Mutating a helical minibinder against the YdaS antitoxin

The target was YdaS, the antitoxin of the YdaST toxin-antitoxin system from Sphingomonas, and the site was a surface formed by helices and their adjoining loops.

Target sequence, possibly a single domain of the protein: MEIASPSASLKTAVLKLGSQSAFARLCGVSQTAVWKWLQSAKRLPAEHVLKVERATGISKHLLRPDIYPETEEVIAEAAAVDCNRSAVFQKTASL

Starting binder, 64 residues with two helices joined by a loop: SKRMIKAIMEILYSILDRIDRAIRRLEEEEEEGGPGGIVREILKAIKEILEDILDYLWPEYMVQ

Predicted complex (target, then binder):
């Protein structure tokens, strides 16, 4: 799953629910609001993040990394890996 | 393509938003009686059609 941004994560969340009607119903909003999130805000509003995670399995850290950073241990390790990401696990898996 | 589907969806959502506002106004008019209820039911039917079309377009937009 290529979820590189909050916008992509939101798109994936909508797809996992199967329809924007179902997603809108989950969040208690209109379909128009969901569309505006995808097109204008490009991220899920903070108040919906946890319920969307519960319903879809897409991590709150991917939906809103600015509000829900990964655990401090994971974030520290991810930052270190990000600095050396091409060296540690990719040398055999990339080719 | 994705650009064309996006443009169509933006138009449909704009129409849907106007219909929602009209329905809300007509709900206030229910106590005024008369033809407002008929127009409201017509608008609700149109809203349902638009929502069905949008549900159809979302997978095409998201998958592409």
């Amino acid at each position: 799953m290529e979820i590189a941004s909050p916008s992509a994560s939101l798109k994936t969340a909508v797809l996992k629910l199967g329809s924007q009607s179902a997603f809108a119903r989950l969040c208690g909003v209109s379909q128009t609001a969901v569309w505006k999130w995808l097109q204008s805000a490009k991220r899920l509003p903070a108040e919906h993040v946890l319920k969307v995670e519960r319903a879809t399995g897409i991590s709150k850290h991917l939906l809103r990394p600015d509000i829900y950073p990964e655990t401090e241990e994971v974030i520290a390790e991810a930052a270190a890996v990000d600095c050396n990401r091409s060296a540690v696990f990719q040398k055999t898996a990339s080719l | 393509s994705k650009r064309m589907i996006k443009a169509i969806m933006e138009i449909l959502y704009s129409i849907l938003d106007r219909i929602d506002r009209a329905i809300r106004r007509l709900e206030e008019e229910e106590e005024e009686g008369g033809p407002g209820g008929i127009v409201r039911e017509i608008l609700k039917a149109i809203k349902e059609i638009l929502e069905d079309i949008l549900d159809y377009l979302w997978p095409e937009y998201m998958v592409q």

The site comprised target K11, V14, L15, Q20, S21, Q31, T32, W35, K36, L38 and Q39 in helices, and G18, S19 and S30 in loops. All structures and outcomes here were predicted by computer, and none was tested experimentally. Each round mutated the working design, meaning the best one so far. At first this was the starting binder, which could not be placed reliably on the target.

Round 1 introduced E10S/D20E/L54N/P59N, and the set was predicted to be beneficial. The binder now took up a defined position. On its first helix, E20 hydrogen bonded to target T32 and S10 grazed target W35. On its second, N54 hydrogen bonded to target Q31 and N59 lay just within reach of target G18. Asparagine offers polar groups that leucine lacks, and removing a proline may have steadied the second helix, but no single mutation could be credited. All four entered the working design.

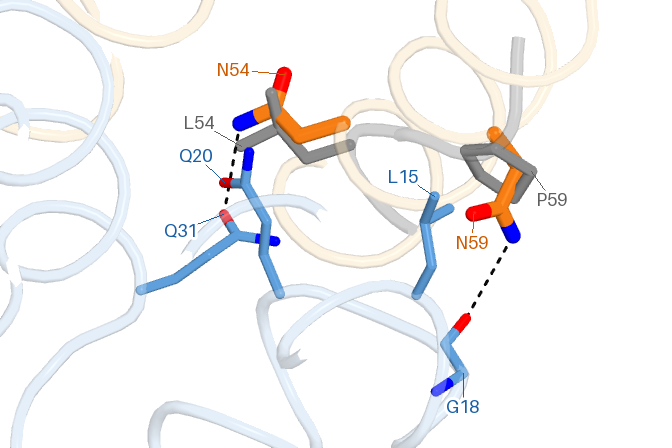
L54N and P59N near target L15, G18, Q20 and Q31, with old side chains in gray, new ones in orange and target residues in blue. These views use one predicted model apiece and draw its polar contacts as dashes; the text goes by what most predictions agree on, which may be fewer bonds.

Round 2 tried E51L, which was expected to hurt badly. Binder E51 had rested against target Q31 and shared a backbone hydrogen bond with it, whereas the leucine variant had no dependable binding mode. A hydrophobic side chain probably suited this polar patch poorly. E51 stayed.

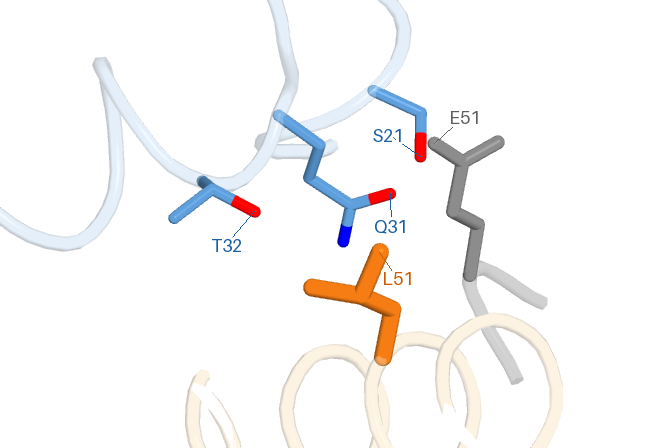
E51L beside target S21, Q31 and T32.

In round 3, G33S was predicted to be neutral. This position lay in the binder's loop, where neither glycine nor serine made lasting contact with the target, which probably explained the indifference. The mutation was not kept.

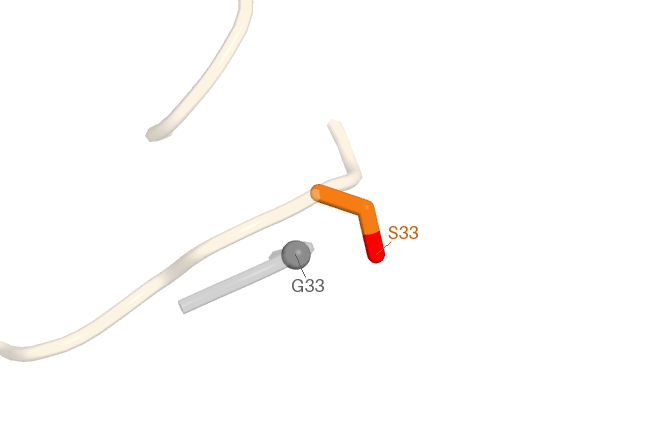
G33S, with no target residue near enough to be drawn.

Round 4 paired M9F/N54S and was predicted to be strongly deleterious. Binder M9 had lain against target W35, and binder N54 had hydrogen bonded to target Q31. The variant could not be placed with confidence. Serine may have been too short to reach the glutamine, or phenylalanine too rigid to fit beside the tryptophan. Both were dropped.

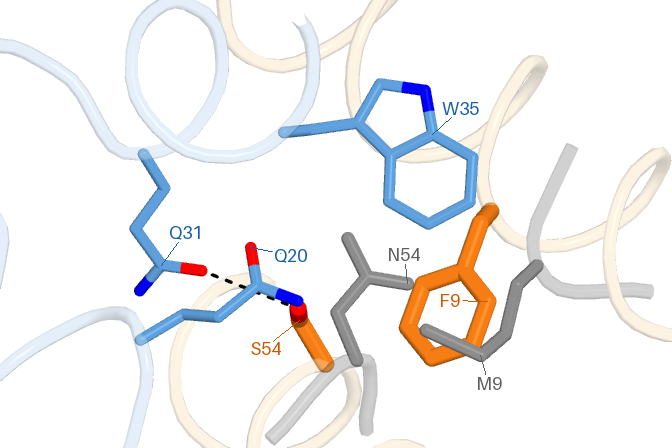
M9F and N54S with target Q20, Q31 and W35.

Y13R/D17P/E51D/N59Y, in round 5, was expected to hurt severely. Binder Y13 had hydrogen bonded to target Q20 and nestled against target Q31, T32 and W35. Binder E51 had engaged target Q31, while binder D17 and N59 had made only glancing contacts. No reliable arrangement survived. Losing the aromatic ring and putting a proline within a helix were both plausible causes, and the set was discarded.

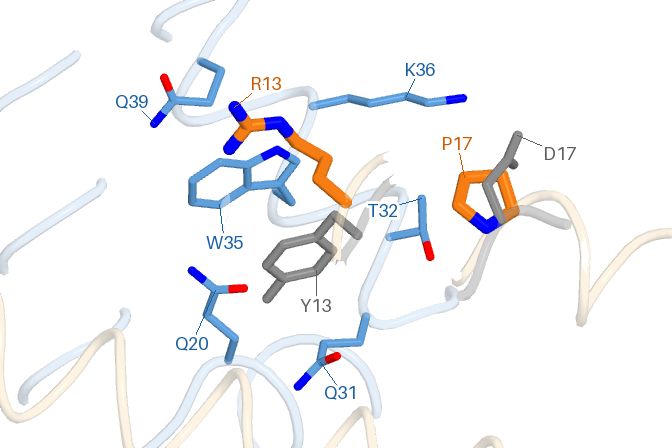
Y13R and D17P, laid onto the earlier design's pose, with target Q20, Q31, T32, W35 and K36.

Round 6 made Y13F/D17E, a pair that was expected to help. Binder F13 gave up the hydrogen bond to target Q20 but kept the ring against target Q31, T32 and W35, suggesting that the hydroxyl was dispensable. Where binder D17 had only brushed target T32 and K36, E17 leaned on the threonine and formed a salt bridge with the lysine. Glutamate's extra reach was a likely source of the gain, although neither mutation was tried alone. Both were carried forward.

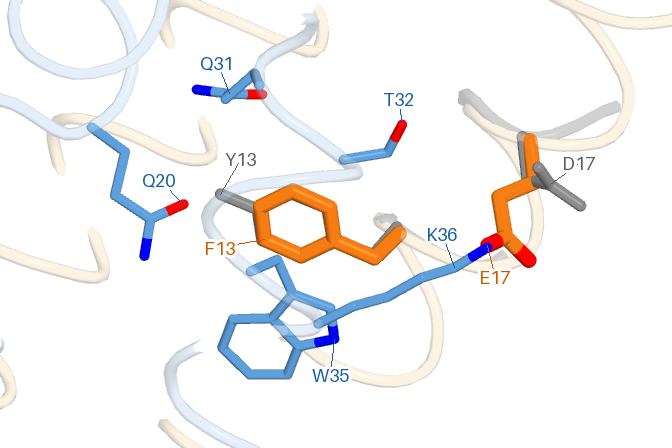
Y13F and D17E among target Q20, Q31, T32, W35 and K36.

Round 7 combined E17N/E20K/D55L/N59I, and the result was predicted to be highly deleterious. In the working design, binder D55 sat against target S19 and S21 and hydrogen bonded to the backbone of target Q20 and S21, as well as to the S21 and Q31 side chains. Binder N59 by now hydrogen bonded to the backbone of target G18. Leucine and isoleucine side chains can form no such bonds. The other mutations removed the charge that paired with target K36 and reversed the one beside target T32. The binder lost its defined position, the blame could not be apportioned, and nothing was kept.

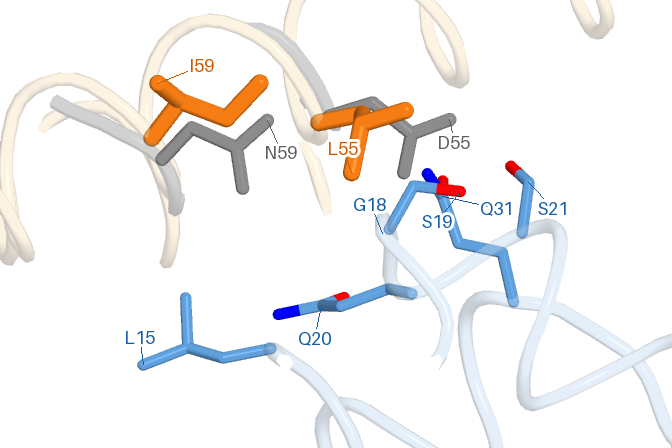
D55L and N59I, laid onto the earlier design's pose, with target G18, S19, Q20, S21 and Q31.

In round 8, F13L/E20Y was expected to hurt greatly. It removed the binder's ring from target Q31, T32 and W35, and put a bulky aromatic in place of the glutamate bonded to target T32. Either change could have explained why no trustworthy complex emerged. The working design was unchanged.

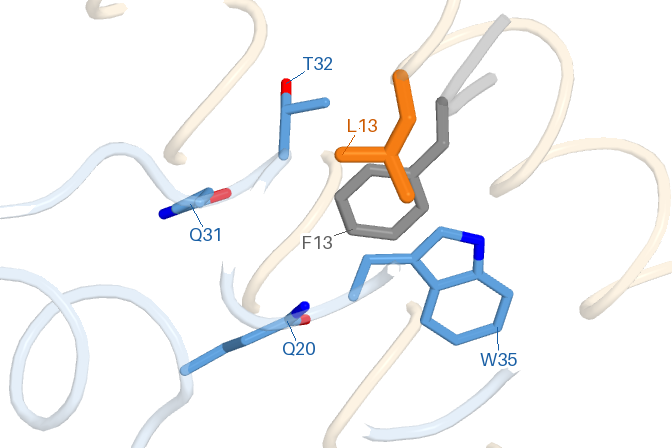
F13L with target Q20, Q31, T32 and W35.

S10V/D55N followed in round 9 and was predicted to be strongly deleterious. Binder S10 had only skimmed target W35, while binder D55 had held the hydrogen bond network around target Q20 and S21. The variant's placement was uncertain. Asparagine is about the size of aspartate but lacks its charge and swaps an acceptor oxygen for a donor group, a likely handicap facing backbone NH groups. Valine, which is not a strong helix former, could also have contributed. Neither was retained.

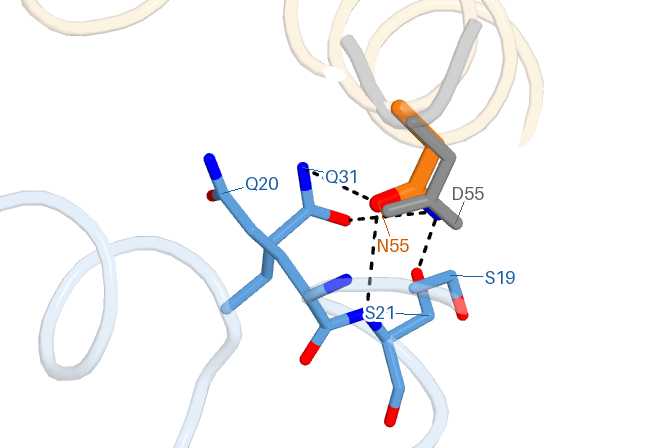
D55N beside target S19, Q20, S21 and Q31.

Round 10 tested V63A, which was predicted to be beneficial. Neither residue, near the end of the binder's second helix, touched the target consistently, and elsewhere binder W58 lost its contact with target V14. The contacts did not explain the gain, though alanine's preference for helices may have played a part. A63 joined the working design.

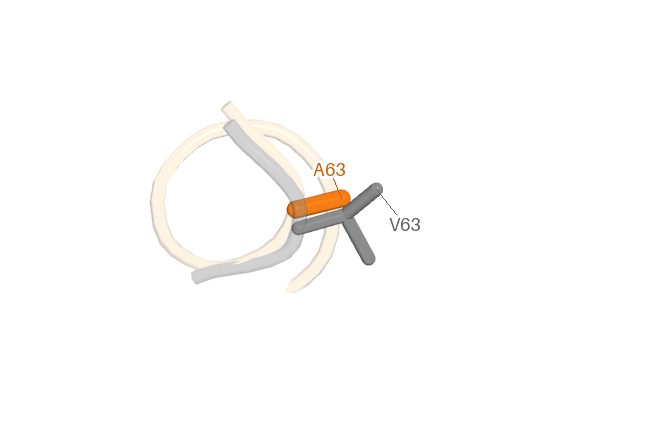
V63A, with no target residue close enough to show.

Round 11 brought M9W, and it was expected to hurt substantially. Binder M9 had packed against target W35, but with tryptophan there the binder found no convincing position. Since this mutation came alone, it suggested that the space beside the target's ring suited a slim, flexible chain better than a large aromatic. M9 remained.

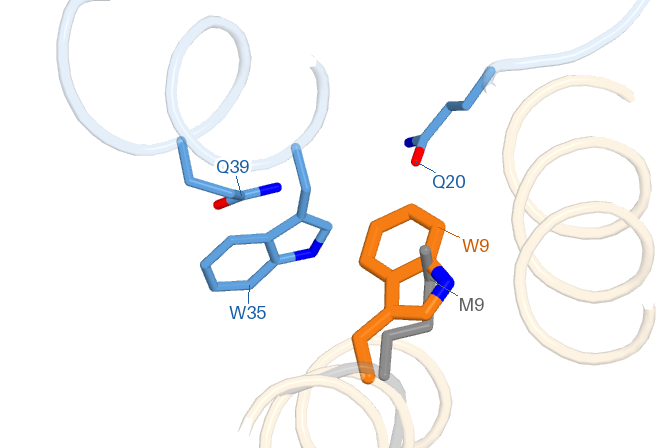
M9W near target Q20, W35 and Q39.

For round 12, M9I/E20R was predicted to be severely deleterious. The contacts of binder M9 with target W35 and of binder E20 with target T32 gave way to an ill-defined complex. Branched isoleucine may have fitted poorly, and arginine cannot accept a hydrogen bond as glutamate does. As in round 7, the positive charge at binder position 20 came with other changes, so its own cost was unknown. The pair was set aside.

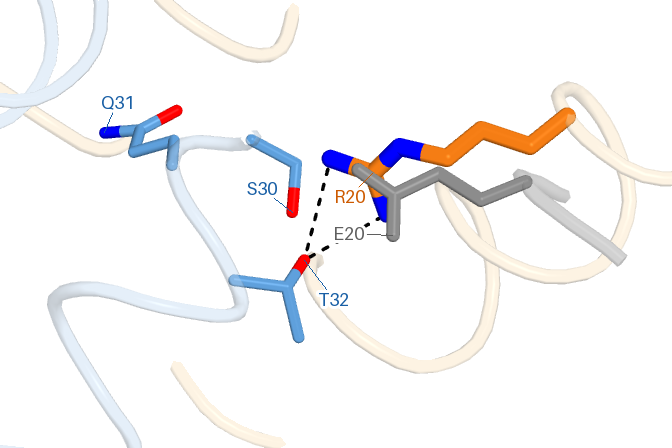
E20R next to target S30, Q31 and T32.

Round 13 applied M9F/F13P/N54D/D55E, which was expected to hurt heavily. The first two mutations altered the binder's packing around target W35 and put proline into a helix. The others changed the charge or length of side chains bonded to target Q31 and, for binder D55, to target Q20 and S21. With both helices altered and no credible placement to inspect, the cause could not be isolated. None was adopted.

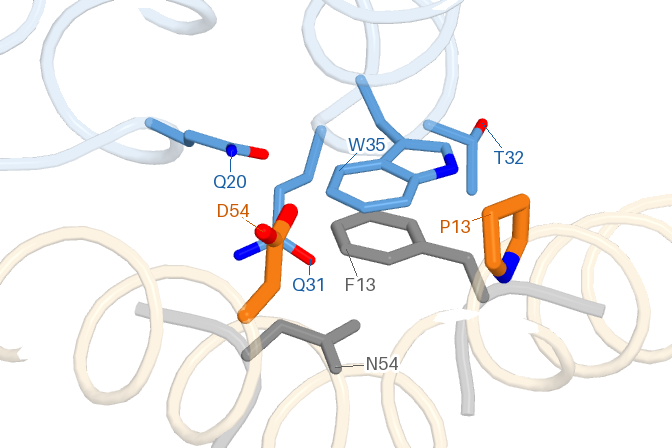
F13P and N54D, laid onto the earlier design's pose, with target Q20, Q31, T32 and W35.

In round 14, F13D alone was predicted to be strongly deleterious. The binder's phenyl ring had covered target Q31, T32 and W35, and the aspartate variant had no settled binding mode. A short, charged side chain would probably leave that surface unfilled and be costly to bury. F13 was retained.

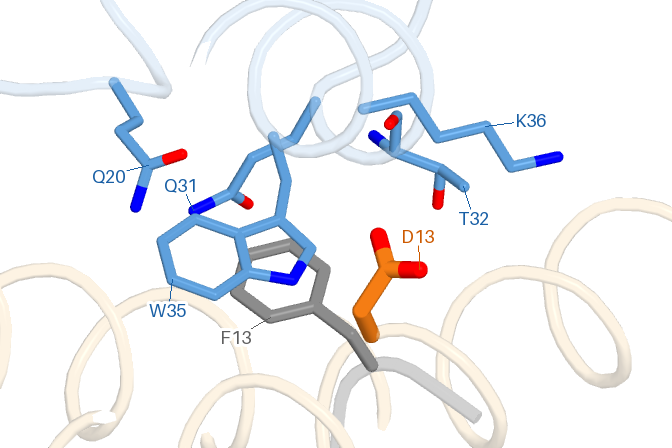
F13D facing target Q20, Q31, T32, W35 and K36.

Round 15 took F13L by itself, and this was expected to hurt badly. Leucine preserved hydrophobic character opposite target Q31, T32 and W35, yet the binder could no longer be positioned reliably. Of the residues tried here, only tyrosine and phenylalanine supported a defined complex, which pointed to a need for a flat aromatic ring. This mutation could also have been enough to account for round 8. It was discarded.

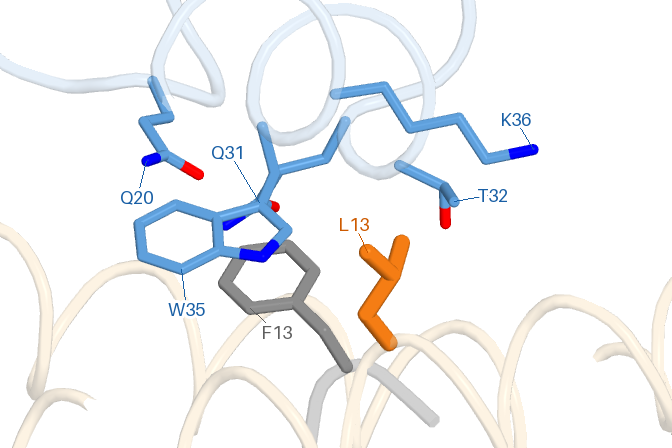
F13L among target Q20, Q31, T32, W35 and K36.

Round 16 introduced S10M, which was predicted to be beneficial. Binder S10 had hardly reached target W35, whereas M10 packed against it, alongside binder M9 and F13. The long, pliable side chain probably covered more of the tryptophan's nonpolar surface. On the other helix, binder W58 regained contact with target V14 and added contact with target L15, suggesting a small adjustment in how the binder sat. M10 was kept.

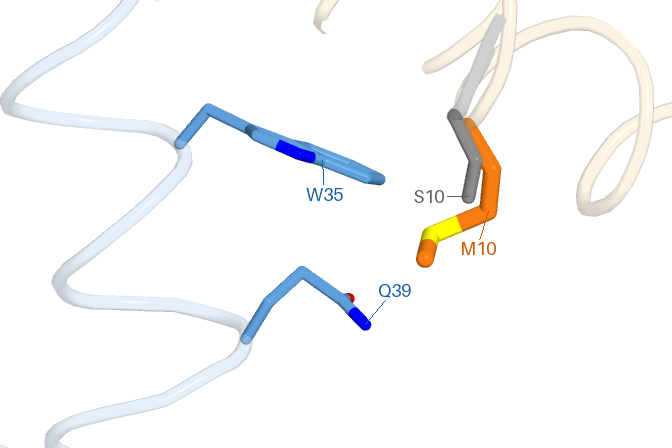
S10M beside target W35 and Q39.

The working design after round 16 was the best overall. It carried E10M/Y13F/D17E/D20E/L54N/P59N/V63A relative to the start, changes that together were expected to help greatly, and its interface was modelled with confidence.

Final sequence: SKRMIKAIMMILFSILERIERAIRRLEEEEEEGGPGGIVREILKAIKEILEDINDYLWNEYMAQ

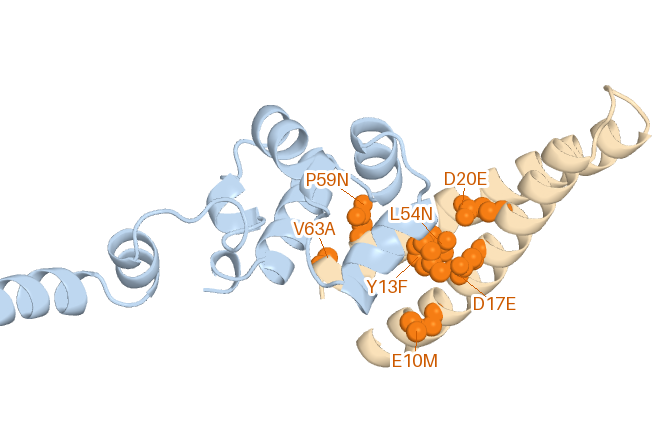
The final complex, with the target in pale blue, the binder in pale orange and side chains that differ from the start as orange spheres.

On the binder's first helix, the predictions favored nonpolar packing around target W35: flexible methionines at positions 9 and 10, and an aromatic ring at 13 that also covered target Q31 and T32. Further along, binder L16 lay against target T32, and glutamates at 17 and 20 had the reach for a salt bridge to target K36 and a hydrogen bond to target T32, respectively.

On the second helix, they favored polar side chains, with binder E51 and N54 at target Q31, binder D55 at target S19, Q20, S21 and Q31, and binder N59 at the backbone of target G18. Binder W58 packed against target K11, V14, L15, Q20 and L38, and binder M62 against target K11 and L15, though these two, like binder L16, were never varied. Alanine was preferred to valine at position 63, outside the interface.

The clearest things to avoid in the binder, each predicted from a single mutation, were tryptophan at 9, leucine or aspartate at 13, and leucine at 51. Prolines within the helices, positive charges at 20 and replacements for N54 or D55 were also disfavored, but were seen only in combination with other changes.